Reading an Interface Edit by Edit: A Minibinder Against a DUF370 Protein

The target is a DUF370 domain-containing protein from a Bacillota bacterium, and the binder is a 91-residue minibinder.

Target sequence: MFVYLGKDTVIRASSIIAIINWEAVEGSENNHLFLKKAQTKELVRDIAGGKPHSMVITPNAVYLSSVSSTTLKKRAENPHYQAWDT
Starting binder sequence: MSVDLPFIYMRPSDDEEVLIAVAYALIDEIRRLNRAGRLTDRVIERILREIERDGSLKAVFRRRDGRLEIIVEIRENDGGRRVEIPFSIPD

This is the structural model for those sequences.
Amino acid sequence: MFVYLGKDTVIRASSIIAIINWEAVEGSENNHLFLKKAQTKELVRDIAGGKPHSMVITPNAVYLSSVSSTTLKKRAENPHYQAWDT
Amino acid sequence: MSVDLPFIYMRPSDDEEVLIAVAYALIDEIRRLNRAGRLTDRVIERILREIERDGSLKAVFRRRDGRLEIIVEIRENDGGRRVEIPFSIPD
Repeated sequence: MFVYLGKDTVIRASSIIAIINWEAVEGSENNHLFLKKAQTKELVRDIAGGKPHSMVITPNAVYLSSVSSTTLKKRAENPHYQAWDT
Repeated sequence: MSVDLPFIYMRPSDDEEVLIAVAYALIDEIRRLNRAGRLTDRVIERILREIERDGSLKAVFRRRDGRLEIIVEIRENDGGRRVEIPFSIPD
């Protein structure tokens, strides 16, 4: 089962650990530090063109996606929802 | 009335930095709700229910001496407690 993150990026739903609302990332010094550490380790993949709505955490990468955390949850939980977006 | 968590925890992880990041997304949201006067008992119960449904975090709220004391617990895949983050805010 795959989840579309935007910008031609598709990942397995089973690889998603957590999705953090971008407003929450901006409002948390710890989340800022987490992101900076991930950037230093070259794990961050900005696929939002600098306008993220969510931070998607997987074991191997941290994606900054322009798709909201609520929408990504729906895609991960409902395979039929993804078919409508195509 | 629905309170949306600032995160969605999809599956357990043994990556402590990830667990701490999720916990602080919650902690900082709780602080913000309290400053706005919106951290009612009903909201607290909703937060606890949402966390328990996801199974990745546990929180204990305790009122003591005019303060609300909160402990956020982050659990590993094997069900052991890994990280506890205590904080308190004015009640």

The site combines an exposed edge and a helical surface. In the starting design, the binder's first strand, around residues 8 to 11, lies along the target strand Ile17 to Asn21, with hydrogen bonds between the two backbones. The binder's first helix, from about residue 17 to residue 32, covers target residues such as Phe34 and Asn30. Target Lys73 and Glu77 add charge nearby.

The structures and the verdicts below are all computed; nothing here has been measured. All edits are in the binder. Each trial is compared with the best design so far, and its edits are carried forward only if that comparison favors them.

1. Take Met10 to Ala in strand 1, with Val18 to Ile and Glu29 to Gln in helix 1. How does the trio compare with the starting design? Prediction: a gain in binding, so all three edits are carried forward. Val18 lies against target Phe34 and Ile57; Ile18 keeps both and adds Ile17. Ala10 gives up most of Met10's contact, while Gln29 gains a light touch on target Asn21. A larger greasy side chain plausibly suits the pocket at 18, but the trial cannot separate the three edits.

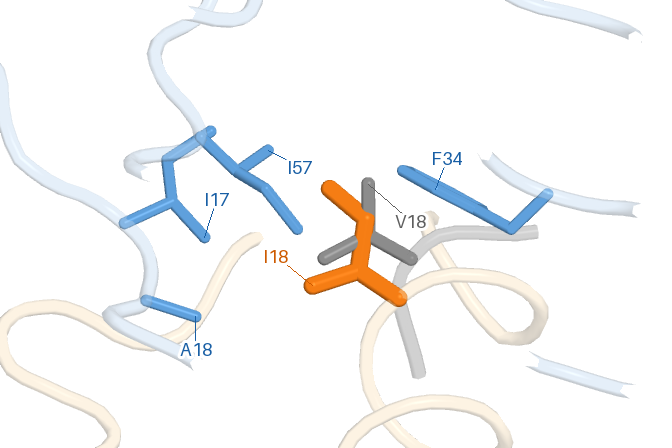
Val18 to Ile near target Ile17, Ala18, Phe34 and Ile57, with the old side chain in gray, the new one in orange and the target's residues in blue. Throughout, dashed lines are the polar contacts of just the one model drawn; some don't hold up in repeat predictions, and the text doesn't count them.

2. Next come Tyr9 to Pro in strand 1, Val22 to Arg in helix 1 and Glu50 to Arg in helix 2. Does the interface accept them? Prediction: binding is much weaker. Before the edits, Tyr9 rests on target Ile16, Val22 on Ile20, and Glu50 forms a salt bridge with Lys73. Afterward the binder has no reliable placement. One likely factor is charge: Arg50 would face Lys73 with the same sign.

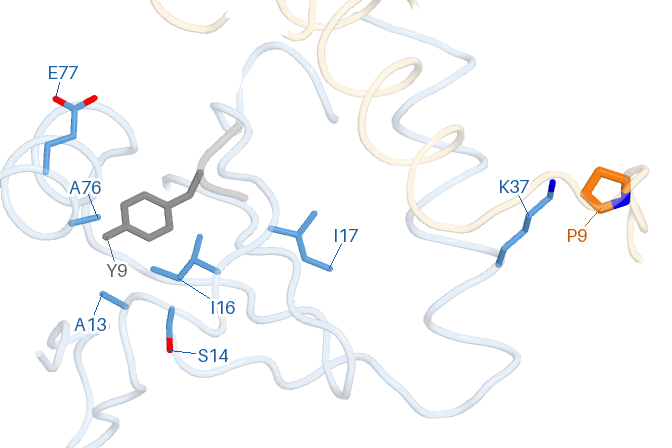
Tyr9 to Pro, with the variant laid onto the earlier design's pose, near target Ala13, Ser14, Ile16, Ile17, Lys37, Ala76 and Glu77.

3. What if Pro6 in the loop becomes Leu, while helix 1 takes Ala21 to Met and Arg32 to Tyr? Prediction: a large loss. Leu6 and Met21 both gain contact with target Ile20, and Met21 still meets Phe34. However, residue 21 loses its backbone hydrogen bond to Asn31, Tyr32 loses Arg32's bond to the backbone of Glu23, and Glu17 comes away from Phe34. Perhaps the bulkier Met21 crowds the helix; more greasy contact does not rescue the set.

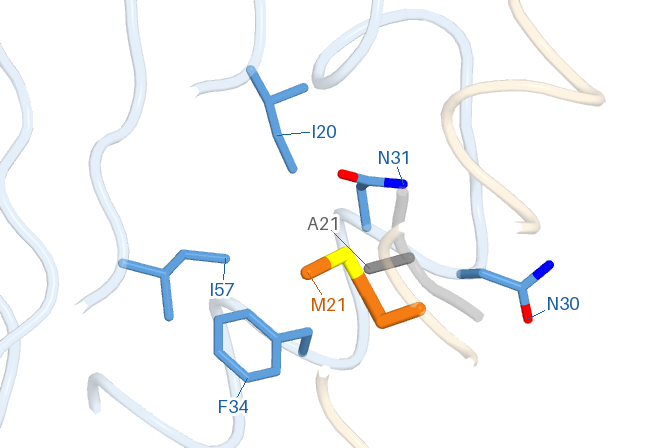
Ala21 to Met near target Ile20, Asn30, Asn31, Phe34 and Ile57.

4. Consider Asp4 to Ser in the N-terminal loop, with Glu17 to Asp and Tyr24 to Leu in helix 1. Two of these changes look modest; are they? Prediction: the set is computed to be strongly unfavorable. Glu17 had touched target Phe34 and paired with Lys37, Tyr24 had covered Asn30, and Asp4 had only grazed Thr70. The new pose is too uncertain to show which loss matters most.

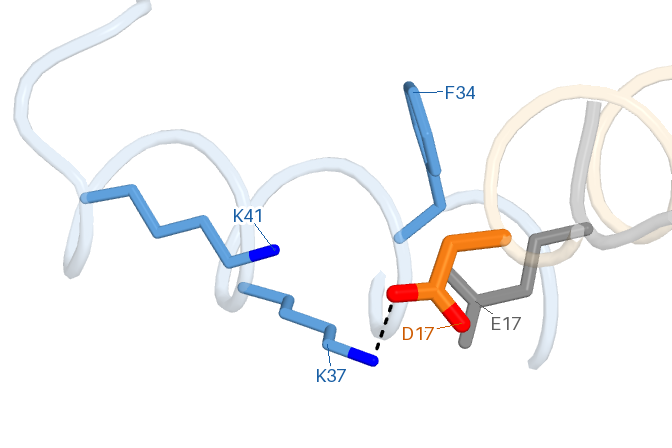
Glu17 to Asp near target Phe34, Lys37 and Lys41.

5. Glu17 to Asp returns, now with Ala10 to Glu in strand 1 and Tyr24 to Asp in helix 1. Does the new company help? Prediction: the design binds far more weakly. Asp17 keeps the salt bridge with target Lys37 but loses Phe34. Asp24 stays on Asn30 and adds hydrogen bonds to Ser28 and Asn30, and Glu10 reaches Ala13 and Ile16. Elsewhere, Tyr9 leaves Ile16 and Glu50 loses Lys73. The new polar contacts evidently do not make up for the rest.

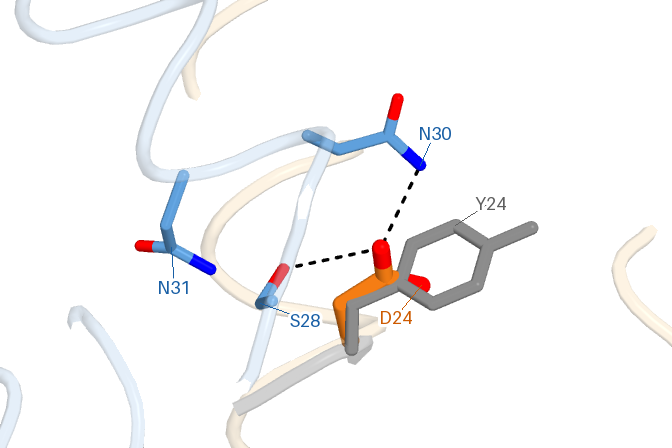
Tyr24 to Asp near target Ser28, Asn30 and Asn31.

6. Now Leu5 becomes Thr in the loop, Tyr9 becomes Ser in strand 1, and Arg53 becomes His in helix 2. What follows? Prediction: a large loss of binding. Thr5 gains a hydrogen bond to target Lys73, but Ser9 only brushes Ile16 and Ile17, and His53 drops Arg53's salt bridge with Glu77. Ser is much smaller than Tyr, which may leave the surface around Ile16 poorly covered.

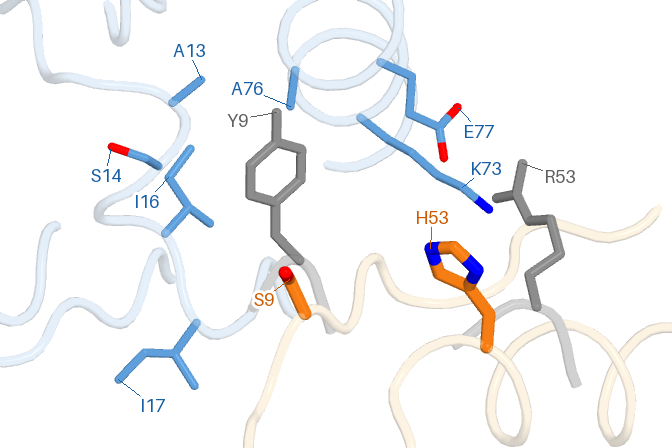
Tyr9 to Ser and Arg53 to His near target Ala13, Ser14, Ile16, Ile17, Lys73, Ala76 and Glu77.

7. Suppose helix 1 takes Ile18 to Asn and Tyr24 to Phe, and helix 2 takes Glu50 to Met. Can the interface absorb that? Prediction: binding is sharply reduced. Ile18 had been set against target Ile17, Phe34 and Ile57, and Glu50 had paired with Lys73. The model no longer places the binder with confidence. A polar Asn among greasy residues is a plausible problem, though Met50 also removes a charge.

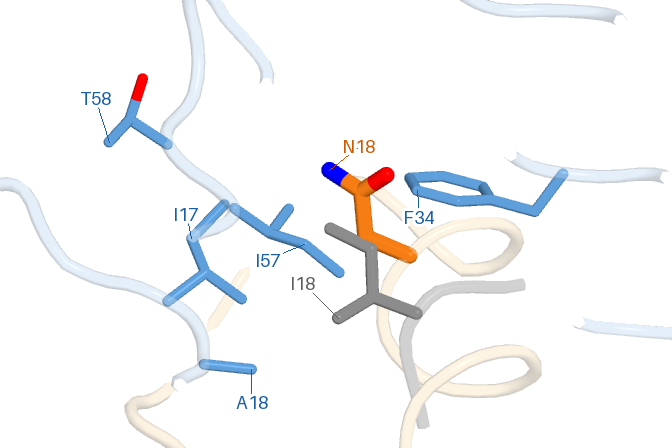
Ile18 to Asn near target Ile17, Ala18, Phe34, Ile57 and Thr58.

8. Here Phe7 in the loop becomes Gln, Ala10 in strand 1 becomes Leu, and Arg53 in helix 2 becomes Lys. Better or worse? Prediction: the trio is computed to be favorable, and it joins the best design so far. Phe7 had only light contact with target Ile19 and Lys73. Gln7 sits against Asn21, pairs with it backbone to backbone, and makes a backbone hydrogen bond to Ser69. Leu10 lightly touches Ile17 and Ala18, while Lys53 loses Arg53's salt bridge with Glu77. A polar side chain plausibly suits the polar surroundings at 7, but the credit remains shared.

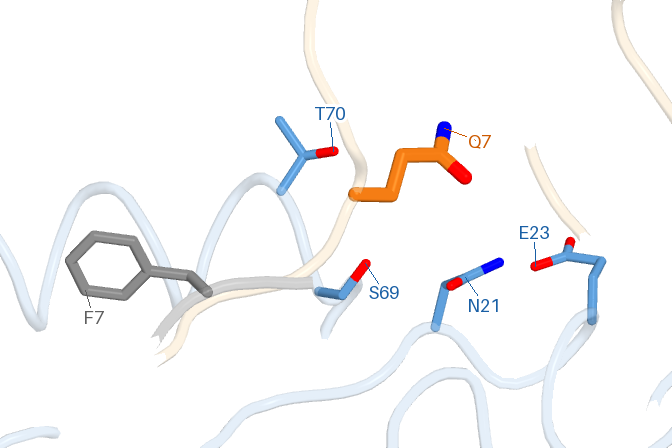
Phe7 to Gln, with the old binder laid onto the new pose, near target Asn21, Glu23, Ser69 and Thr70.

9. Gln7 now becomes Gly, Glu17 becomes Asp again, and Ile85 in strand 4, away from the target, becomes Val. How much changes? Prediction: a plain loss. Gly7 keeps the backbone bond to target Ser69 and adds one to Thr70, but loses Asn21. Asp17 holds Phe34 this time and loses Lys37, the reverse of trial 5. The shorter acid may struggle to keep both partners. Residue 85 has no steady contact before or after.

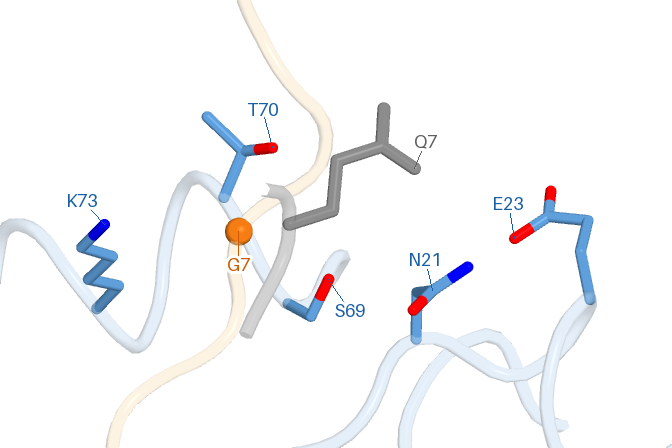
Gln7 to Gly near target Asn21, Glu23, Ser69, Thr70 and Lys73.

10. What do Tyr9 to Ile in strand 1, and Val22 to Trp and Asp28 to Thr in helix 1, do together? Prediction: much weaker binding. Tyr9 had spanned target Ile16, Ile19, Lys73, Ala76 and Glu77; Ile9 keeps only Ile19 and Ala76, and loses its backbone pairing with Ile19. Trp22 makes the same light contacts as Val22, and Thr28 sits more loosely than Asp28. Ile is greasy but smaller than Tyr, which may explain part of the loss.

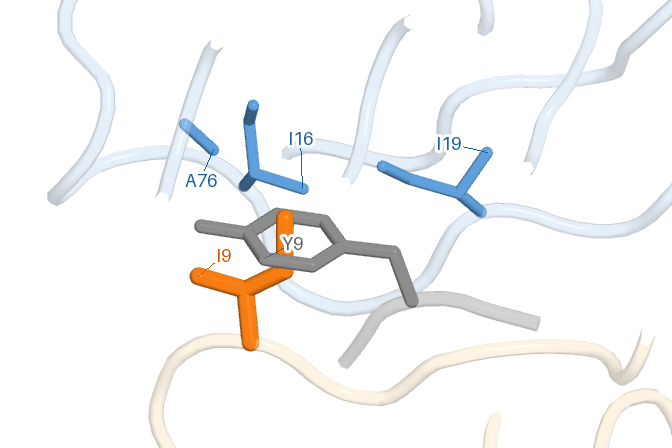
Tyr9 to Ile, with the old binder laid onto the new pose, near target Ile16, Ile19 and Ala76.

11. Pro6 to Leu returns, joined by Tyr24 to Gly and Asp28 to Ala in helix 1. What happens when two helix side chains are cut down? Prediction: binding is essentially unchanged, so the best design so far stays as it was. Gly24 only skims target Ser28, Asn30 and Asn31, where Tyr24 had sat firmly on Asn30. Ala28 keeps Gly27, loses Ala24 and gains Ser28. Tyr9 also shifts, trading Ile16, Ala76 and Glu77 for Ser69 and Thr70. The contacts alone do not explain why these changes balance.

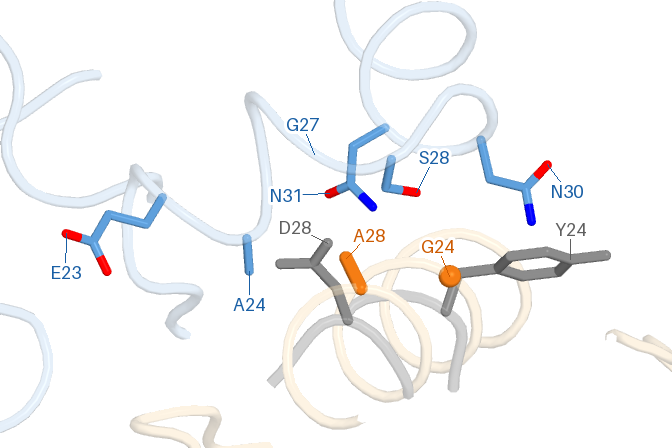
Asp28 to Ala and Tyr24 to Gly near target Glu23, Ala24, Gly27, Ser28, Asn30 and Asn31.

12. Try Tyr9 to His in strand 1, with Val22 to Ala and Asp28 to Pro in helix 1. Is a smaller aromatic ring at 9 enough in this company? Prediction: a large loss. The broad contacts of Tyr9 can no longer be traced, because the complex has no trustworthy pose. Pro within a helix is a likely source of trouble, but the smaller side chains at 9 and 22 may contribute.

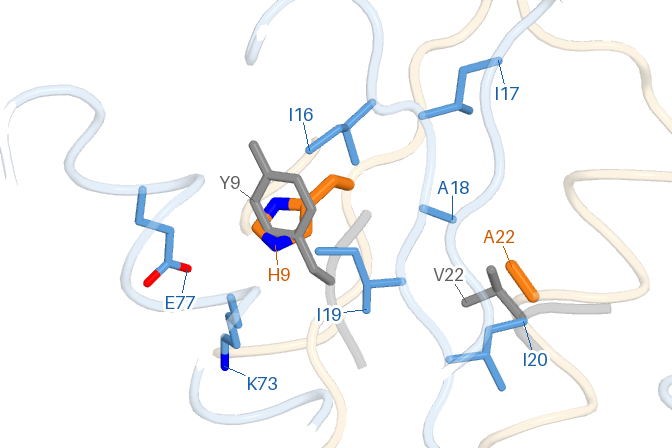
Tyr9 to His and Val22 to Ala, with the variant laid onto the earlier design's pose, near target Ile16, Ile17, Ala18, Ile19, Ile20, Lys73 and Glu77.

13. This trial rebuilds the binder's edge: Gln7 to Tyr in the loop, with Tyr9 to Ile and Arg11 to Trp in strand 1. Does it hold? Prediction: binding is reduced, though less severely than in many trials above. Tyr7 loses target Asn21 and Ser69, and Ile9 has only slight contact with Ile17 and Ala18. Trp11 still bonds to the backbone of Ser14, and adds Ala13, but loses its backbone pairing with Ile17. New backbone pairing by Pro6 and Ile8 may soften the damage.

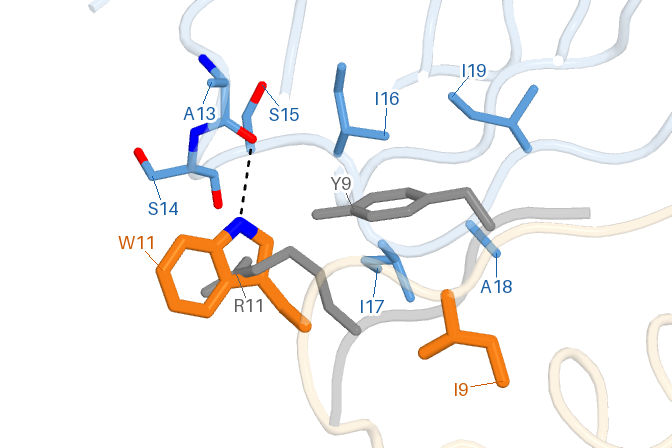
Tyr9 to Ile and Arg11 to Trp near target Ala13, Ser14, Ser15, Ile16, Ile17, Ala18 and Ile19.

14. Tyr24 to Gly and Asp28 to Ala come back, this time with Leu10 to Thr in strand 1 instead of the Pro6 edit. Same result? Prediction: no, binding is far weaker. Thr10 gains a hydrogen bond to the backbone of target Ile17, yet Gln7 loses Ser69 and Glu50 loses Lys73. Since the helix pair was neutral in trial 11, Thr10 is the chief suspect, perhaps because it is less greasy than Leu. Leu6 could also have compensated there.

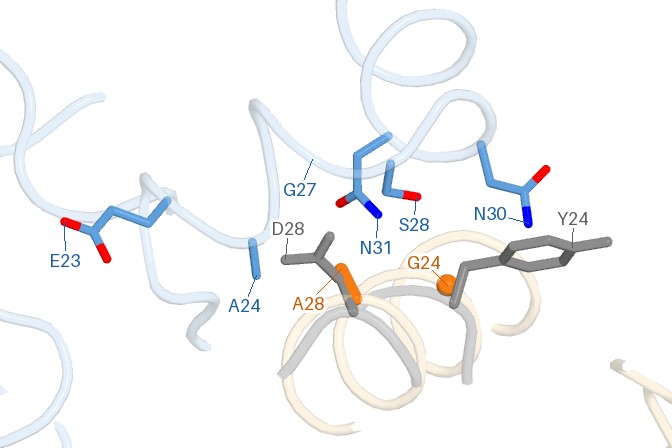
Asp28 to Ala and Tyr24 to Gly near target Glu23, Ala24, Gly27, Ser28, Asn30 and Asn31.

15. What about Tyr9 to Val in strand 1, with Asp28 to Trp and Arg32 to His in helix 1? Prediction: a plain loss. Val9 keeps target Ile19 and Lys73 but gives up Ile16, Ala76, Glu77 and its backbone pairing. Trp28 adds Glu23 to its contacts, while His32 loses that same residue. Val's small size again fits the shrinking contact at 9, though it is not isolated as the cause.

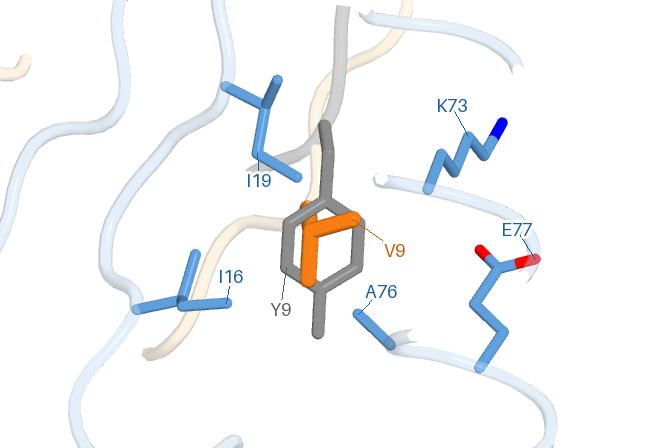
Tyr9 to Val near target Ile16, Ile19, Lys73, Ala76 and Glu77.

16. All three edits now fall in helix 1: Ile20 to Asn, Ala21 to Phe and Asp28 to Ile. Which way does this go? Prediction: the set is computed to be highly unfavorable. Ala21 had rested on target Phe34 with a backbone bond to Asn31, Asp28 had met Ala24 and Gly27, and Ile20 had only grazed Asn30. No dependable pose remains. Phe21 may simply be too large for a place that held Ala.

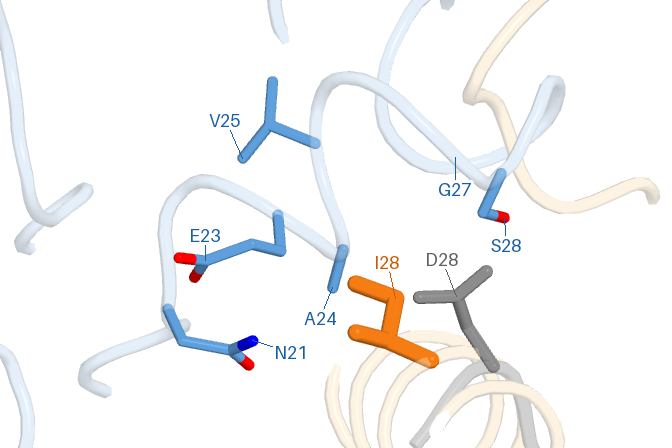
Asp28 to Ile, with the variant laid onto the earlier design's pose, near target Asn21, Glu23, Ala24, Val25, Gly27 and Ser28.

17. Last, helix 1 takes Ala21 to Pro, Val22 to Leu and Ala25 to Leu. Does the helix still fit? Prediction: binding is far weaker. Ala21 had its contacts with target Phe34 and Asn31, and Ala25 lay against Ile20; the model cannot settle where they go now. Pro tends to disrupt helices, a reasonable explanation here, although two larger side chains arrive with it.

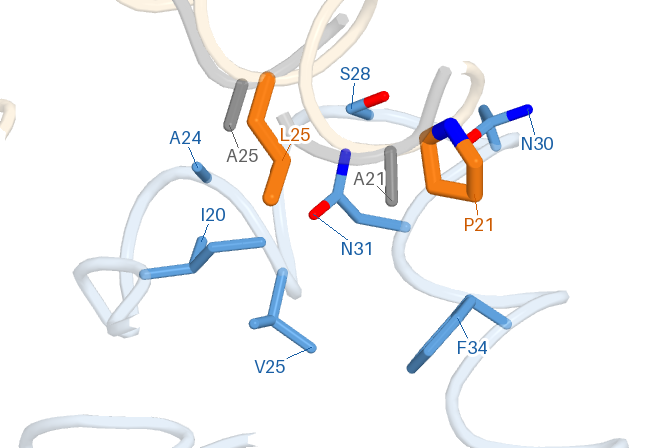
Ala25 to Leu and Ala21 to Pro, with the variant laid onto the earlier design's pose, near target Ile20, Ala24, Val25, Ser28, Asn30, Asn31 and Phe34.

The best design overall is the one reached in trial 8, with a large predicted gain over the start. It carries Gln7, Leu10, Ile18, Gln29 and Lys53.

Final binder sequence: MSVDLPQIYLRPSDDEEILIAVAYALIDQIRRLNRAGRLTDRVIERILREIEKDGSLKAVFRRRDGRLEIIVEIRENDGGRRVEIPFSIPD

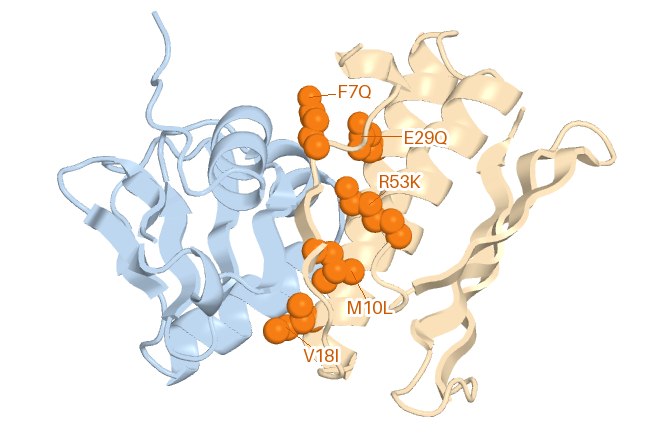
The whole final complex, with the target in pale blue, the binder in pale orange and the side chains that differ from the start as orange spheres.

What this target wants from a binder

The predictions favor a large aromatic Tyr at position 9, spanning target Ile16, Ile19, Lys73, Ala76 and Glu77. Pro, Ser, Ile, His and Val all appear in losing sets, always with other edits. Beside it, they favor Gln at 7, near Asn21 and Ser69, over Gly or Tyr, and greasy Leu at 10 over Thr.

On the helix, they favor Ile at 18 against Ile17, Phe34 and Ile57, and small Ala at 21, where Met, Phe and Pro all sit in losing sets. Glu at 17 serves both Phe34 and Lys37; Asp loses in all three of its trials. In helix 2, Glu at 50 faces Lys73, and both Arg and Met accompany large losses.

Positions 24 and 28 look more forgiving, since Gly and Ala there leave predicted binding unchanged in one combination. What to avoid, then, is shrinking residue 9, placing polar groups at 18, crowding or kinking the helix at 21, and removing the negative charge at 50. Because the edits came in threes, these remain leads to test one at a time.